# Designing a minibinder against a DUF6285 domain

The target is a DUF6285 domain-containing protein from Gammaproteobacteria.

Target sequence: MYSAPPHAQEMISALSRFIRNDVIPQLQPYQQFQSKVAINLLEILRREFHSRGEISERQRQRLQRILDSEVDDLAQLNSQLLDKLRGGDVTCTDMLVKRHIQQSLEENLSISNPRWLEPY

Starting binder, 89 residues: GSLLEKAAEKYAQRNVELIILLEIDSDDFKEIADFFEKRLDKFIKKAKKSGDKEAAEFYKKKRKAFKEARKNGDNEKAAKIYAIFIVII

The predicted pose of the binder on its target:
């Protein structure tokens, strides 16, 4: 993942606060809901800039190990794992595969919605 | 949906692919799906408490669709609903 400009996260935070504090109170309920979706997308983008590069590298390294592959493209690695699982060449009871799937779900949640990781 | 909801759906595709990987191991998928339903109930309660009727209605529709997809054994549809909800809330 390409690194964001130094102030991108600050600008995204300022936009989120403006929408939440100054815009949403002025809107009808439908527009309030849509604006909250916009804030969520901005926060996802902020976390992408902050964390995606490191997360993708960890996911790539785990998949390369599991698949014994030198492929660098994470999307191709994910497709290869799925094909092998569907074809029976690799099984989900393999502890490396199971651990990788669980770690990847948590890593992706940390970007898409970290509140989902909070204790129940 | 709106253009913002469509953007959220497009972003959610990465989570859908990973959740589909879990459909091959039904025990792990069931655990994640059960956890998701419990979290949906929490978000519905929170939206009702805050008076956010649009959010509460949206969450209830997603809960109903998710439960129906599970009942029908449609794990891909359930995974899509999960992934989209995660991005929108």
């Amino acid at each position: 993942m390409y690194s964001a400009p130094p102030h991108a996260q600050e600008m995204i935070s300022a936009l989120s606060r403006f929408i939440r504090n100054d815009v949403i109170p002025q809107l009808q309920p439908y527009q309030q809901f849509q604006s909250k979706v916009a804030i969520n997308l901005l926060e996802i983008l902020r976390r992408e800039f902050h964390s995606r590069g490191e997360i993708s590298e960890r996911q790539r390294q785990r998949l390369q190990r599991i698949l014994d592959s030198e492929v660098d493209d994470l999307a191709q690695l994910n497709s290869q794992l799925l094909d092998k699982l569907r074809g029976g060449d690799v099984t989900c009871t393999d502890m490396l595969v199971k651990r990788h799937i669980q770690q990847s779900l948590e890593e992706n949640l940390s970007i898409s919605n970290p509140r989902w990781l909070e204790p129940y | 949906g709106s253009l913002l909801e469509k953007a959220a759906e497009k972003y959610a595709q990465r989570n859908v692919e990973l959740i589909i990987l879990l459909e091959i191991d039904s025990d792990d998928f069931k655990e994640i799906a059960d956890f998701f339903e419990k979290r949906l109930d929490k978000f519905i309660k929170k939206a009702k408490k805050s008076g956010d009727k649009e959010a509460a209605e949206f969450y209830k529709k997603k809960r109903k669709a998710f439960k129906e997809a599970r009942k029908n054994g449609d794990n891909e549809k359930a995974a899509k609903i999960y992934a989209i909800f995660i991005v929108i809330i």

The site is mostly helical. It offers the binder aromatic side chains (F33, W116), aliphatic ones (V37, L41, I44, I101, L105) and polar groups (N40, E48, K98, N113). The binder meets it with four helices and nearby loops.

Every structure and effect on binding below is a computed prediction, and may be mistaken. Each candidate mutates the running best, initially the starting binder, and is compared with it.

## A to M at position 55

With A to M at position 55, predicted affinity decreases. In binder helix 3, both side chains touch target F33, so the longer one finds no new partner. The binder's hydrogen bond from N15 to target S112 also disappears. Methionine may be too bulky here.

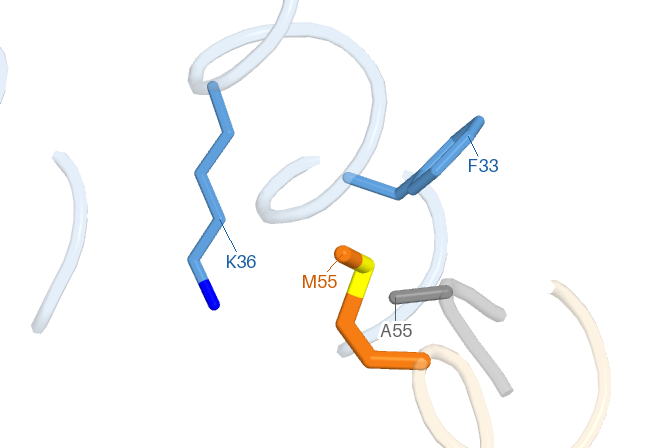
A to M at position 55 beside target F33 and K36, with the old side chain gray, the new one orange and target residues blue. The close-ups each come from a single predicted structure, whose polar contacts are dashed; the text follows the consensus of the predictions, so the two can differ.

## F to I at position 36 and D to Y at position 52

Combining F to I at position 36 with D to Y at position 52 is expected to give a much weaker binder. The phenylalanine rests against target W116, which isoleucine only grazes. The tyrosine hydrogen-bonds to target Q32 and K36, but gives up the aspartate's salt bridge to K36. Either loss could matter.

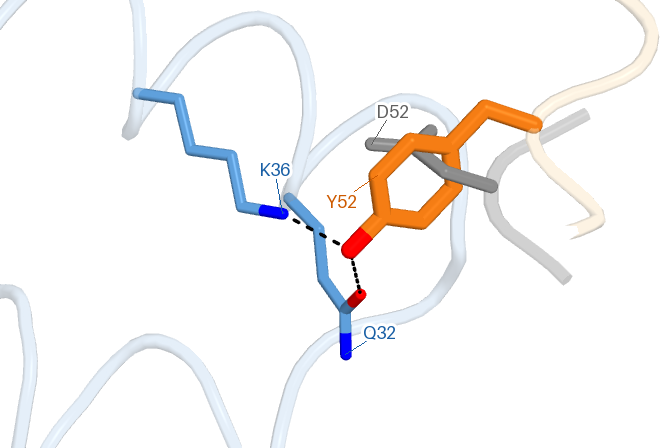
D to Y at position 52, with target Q32 and K36.

## I to V at position 86

I to V at position 86 leaves predicted affinity essentially unchanged. In binder helix 4, valine keeps the contacts with target L109 and W116 and the backbone hydrogen bond to N113. Isoleucine's extra carbon seems dispensable. The starting binder remains the running best.

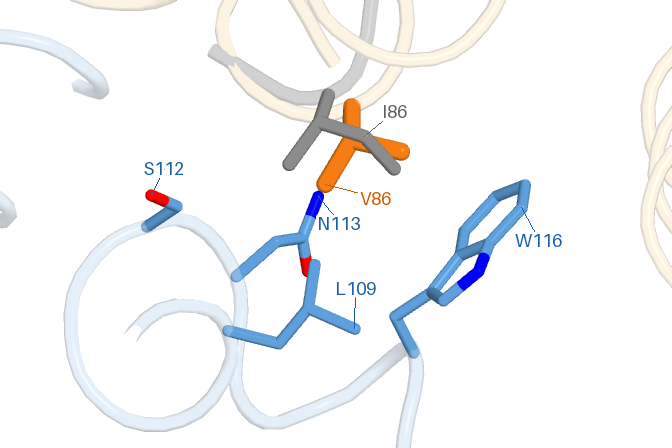
I to V at position 86, with target L109, S112, N113 and W116.

## N to Q at position 15

N to Q at position 15 is predicted to stabilize the complex. From binder helix 1, asparagine hydrogen-bonds to target S112. Glutamine instead bonds to target N108 and the backbone of L105, and lies against L105 too. Its extra methylene probably brings the amide within reach of better partners. This candidate becomes the running best.

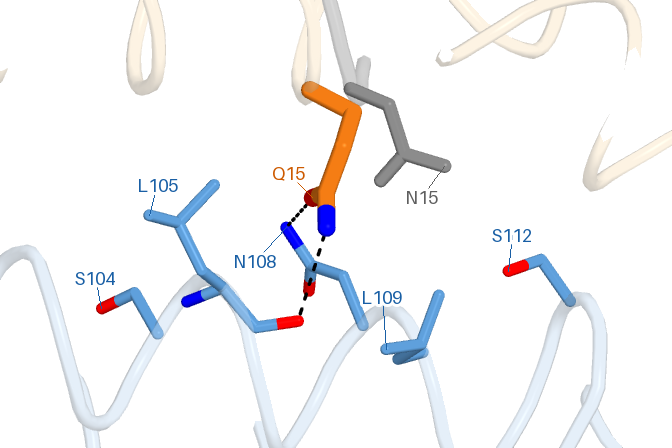
N to Q at position 15, with target S104, L105, N108, L109 and S112.

## L to I at position 4

Predicted affinity decreases sharply with L to I at position 4. Leucine contacts target Q34, V37, A38 and L41, while isoleucine retains only V37 and A38. Further along helix 1, binder Q15 loses target L105. Branching nearer the backbone may change how the whole helix sits.

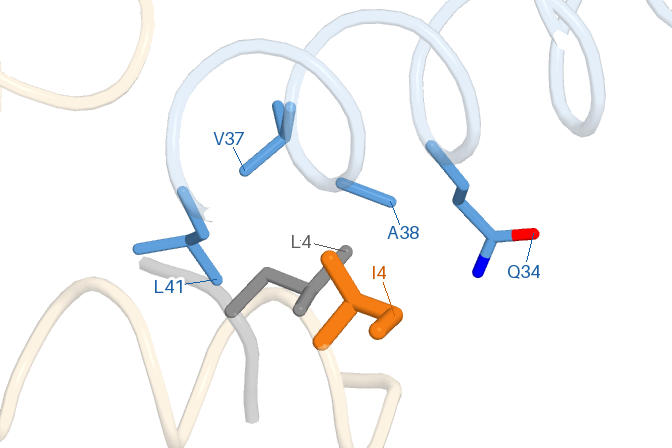
L to I at position 4, with target Q34, V37, A38 and L41.

## R to I at position 39

R to I at position 39 is predicted to destabilize the complex greatly. In binder helix 2, arginine lies against target W116 and hydrogen-bonds to the backbone of R115. Isoleucine touches W116 and Y120, but its side chain cannot donate a hydrogen bond. Nonpolar contact apparently does not compensate.

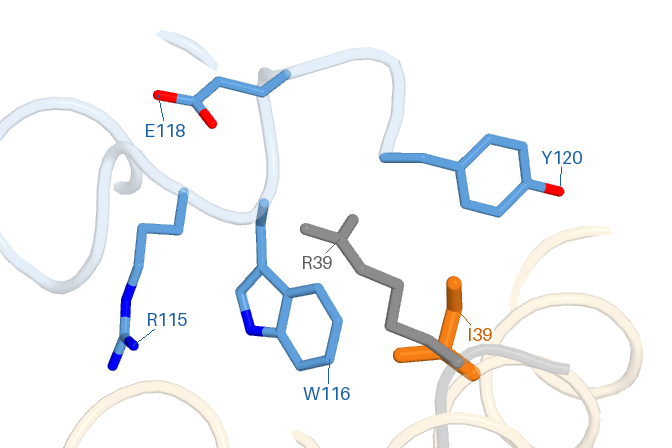
R to I at position 39, with target R115, W116, E118 and Y120.

## I to V at position 24 and E to P at position 54

The candidate with I to V at position 24 and E to P at position 54 is expected to be a far weaker binder. Neither residue at 24 holds a stable contact, and proline adds target P29 to the glutamate's partners, Y30 and F33. These contacts do not explain the result, though proline, lacking a backbone NH, might disturb binder helix 3.

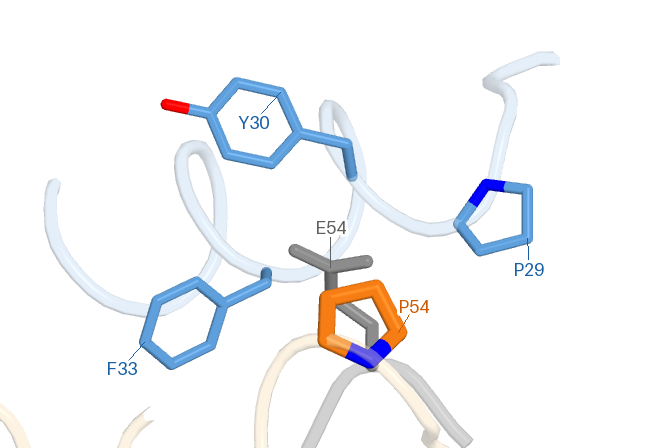
E to P at position 54, with target P29, Y30 and F33.

## L to I at position 4 and K to E at position 46

When L to I at position 4 joins K to E at position 46, predicted affinity decreases. Isoleucine again loses target Q34 and L41. The lysine has no lasting partner, whereas glutamate forms a salt bridge with target R115. The drop is smaller than with the isoleucine alone, suggesting that the charge pair recovers some ground.

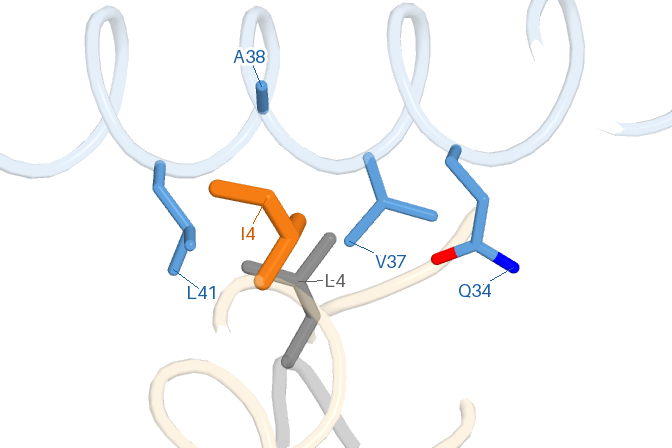
L to I at position 4, with target Q34, V37, A38 and L41.

## L to A at position 18 and A to G at position 55

Together, L to A at position 18 and A to G at position 55 are predicted to destabilize the complex severely. The leucine lies against target I101, S104 and L105, but its replacement touches only N78. Glycine loses target F33 and generally favors helices less than alanine. Both mutations remove nonpolar surface, and their effects cannot be separated.

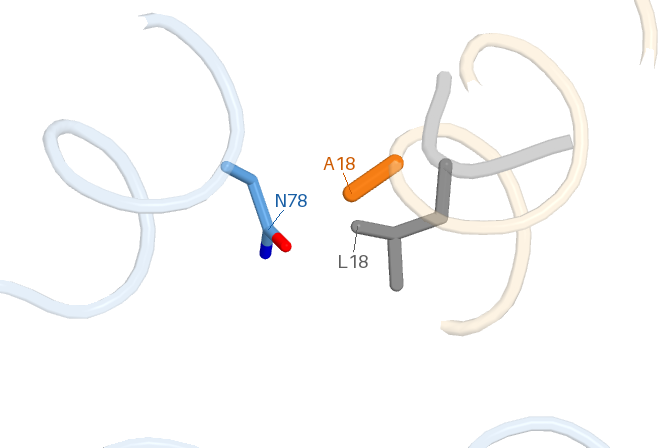
L to A at position 18 near target N78, with the old binder overlaid on the new pose.

## Y to L at position 11 and L to W at position 21

A much weaker binder is expected from Y to L at position 11 with L to W at position 21. Position 11 keeps target I44 but loses E48, the tyrosine's hydrogen-bond partner. At 21, tryptophan keeps target I101 but loses L82 and L85, so a larger side chain need not reach more of the target.

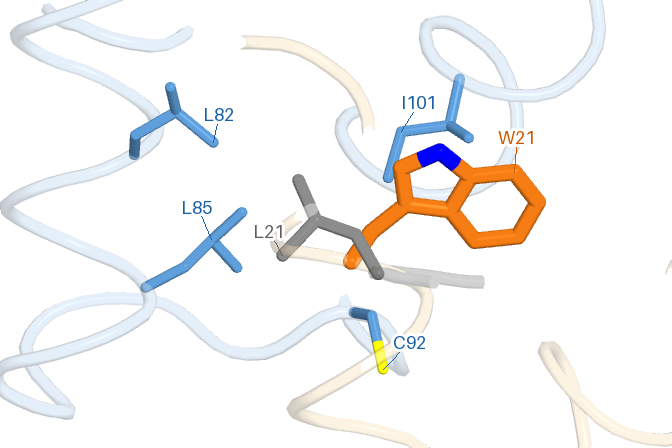
L to W at position 21, with target L82, L85, C92 and I101.

## Q to W at position 15 and I to S at position 88

For Q to W at position 15 with I to S at position 88, predicted affinity decreases steeply. The mutations replace the amide that bonds to target L105 and N108 and the side chain that touches V37. The complex cannot be modelled reliably, so the new contacts are unknown.

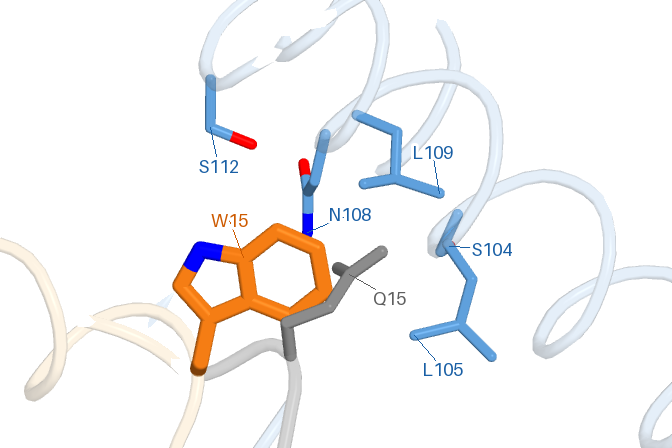
Q to W at position 15, with target S104, L105, N108, L109 and S112.

## S to E at position 26

S to E at position 26 is predicted to destabilize the complex markedly. Neither side chain, in binder helix 2, consistently touches the target. Elsewhere, binder K42 loses target Y120 and binder Y82 loses its hydrogen bond to target W116. Any effect seems indirect, and its cause is unclear.

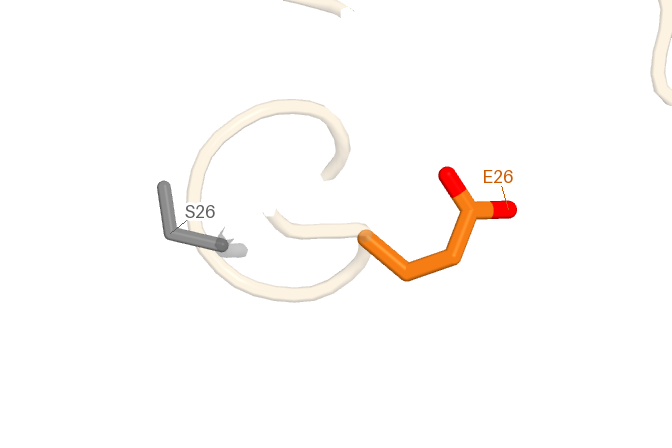
S to E at position 26, with the old binder overlaid on the new pose and no target residue near enough to draw.

## I to V at position 88

I to V at position 88 brings a large decrease in predicted affinity. Valine still touches target V37, but the backbone hydrogen bond to target N40 disappears. Binder L4 also loses target L41, and binder Q15 loses target L105. The longer side chain may help hold the binder in position.

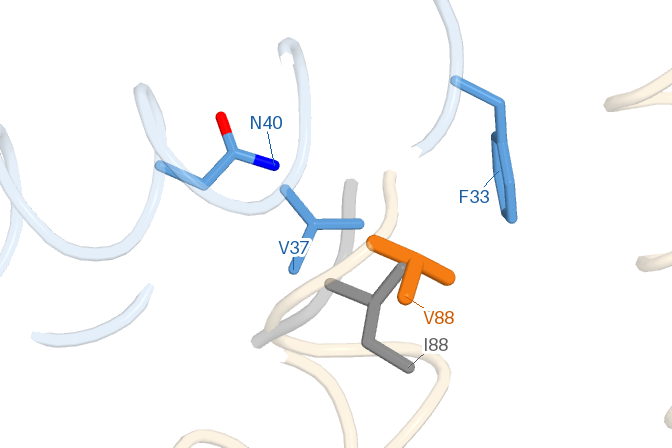
I to V at position 88, with target F33, V37 and N40.

## I to Y at position 86 and I to S at position 89

Pairing I to Y at position 86 with I to S at position 89 is expected to produce a far weaker binder. Tyrosine retains contact with target W116 and the backbone bond to N113. Serine trades a backbone bond to target N40 and nonpolar contact with W116 for hydrogen bonds to N113, R115 and W116. Binder Y82 loses W116 as well, perhaps through crowding.

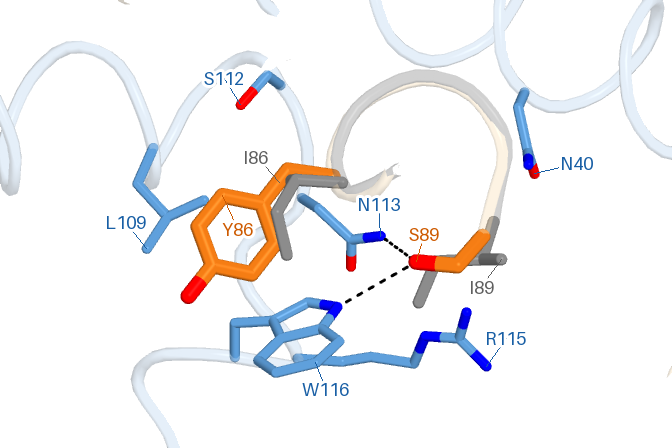
I to Y at position 86 and I to S at position 89, with target N40, L109, S112, N113, R115 and W116.

## F to K at position 35 and I to V at position 86

With F to K at position 35 and I to V at position 86, predicted affinity increases. The phenylalanine touches target W116, while lysine has no steady partner. Valine preserves the contacts with target N113 and W116, and binder I89 moves from target W116 to F33. Valine alone was neutral in the starting binder, which hints at a role for lysine, but the contacts do not clearly explain the gain. This becomes the running best.

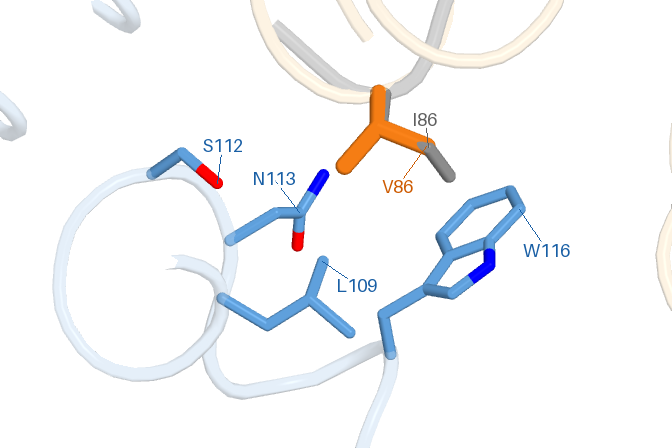
I to V at position 86, with target L109, S112, N113 and W116.

## I to A at position 89

I to A at position 89 is predicted to destabilize the complex. At the binder's C-terminus, alanine keeps the backbone hydrogen bond to target R115, but loses the bond to N40 and the contact with F33. A larger nonpolar side chain probably helps anchor the chain end.

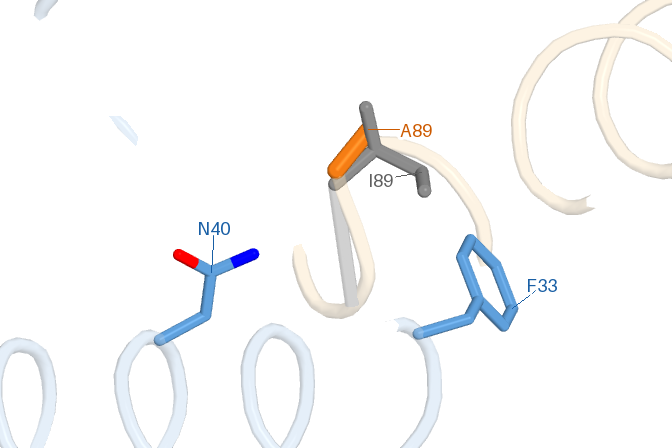
I to A at position 89, with target F33 and N40.

## The final design

The best design carries N to Q at position 15, F to K at position 35 and I to V at position 86. Its interface is modelled with confidence, and it is expected to be a much stronger binder than the start.

Final sequence: GSLLEKAAEKYAQRQVELIILLEIDSDDFKEIADKFEKRLDKFIKKAKKSGDKEAAEFYKKKRKAFKEARKNGDNEKAAKIYAIFVVII

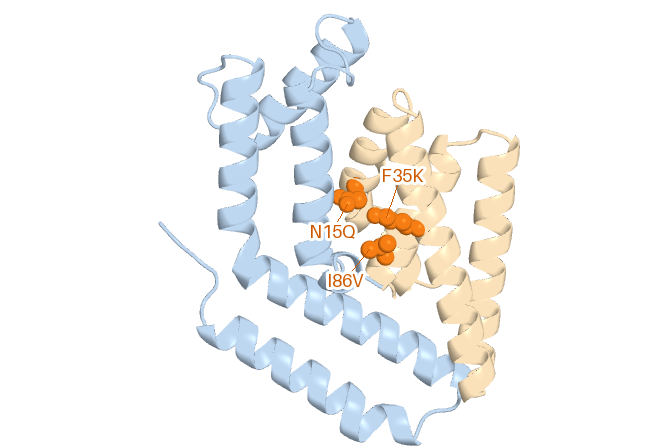
The final complex, with the target pale blue, the binder pale orange and side chains that differ from the start as orange spheres.

## What the target wants

Along binder helix 1, the predictions favor leucine at 4, against target V37, A38 and L41, and glutamine at 15, bonding to target L105 and N108. The best design also keeps tyrosine at 11 for target E48 and leucines at 18 and 21 for target I101, though these were only changed in pairs.

Binder F36, F43, Y82 and F85 surround target W116. Beside them, the predictions favor arginine at 39 to bond with the target backbone, and either valine or isoleucine at 86. They also favor isoleucines at 88 and 89, whose backbone bonds to target N40, and a small alanine at 55 against target F33. Binder D25 and D28 supply negative charge opposite target K98.

The predictions argue against shortening 88 or 89, putting a nonpolar side chain at 39, or adding bulk at 55. They also disfavor isoleucine at 4 and glutamate at 26, a reminder that neither a conservative mutation nor one outside the interface is necessarily harmless.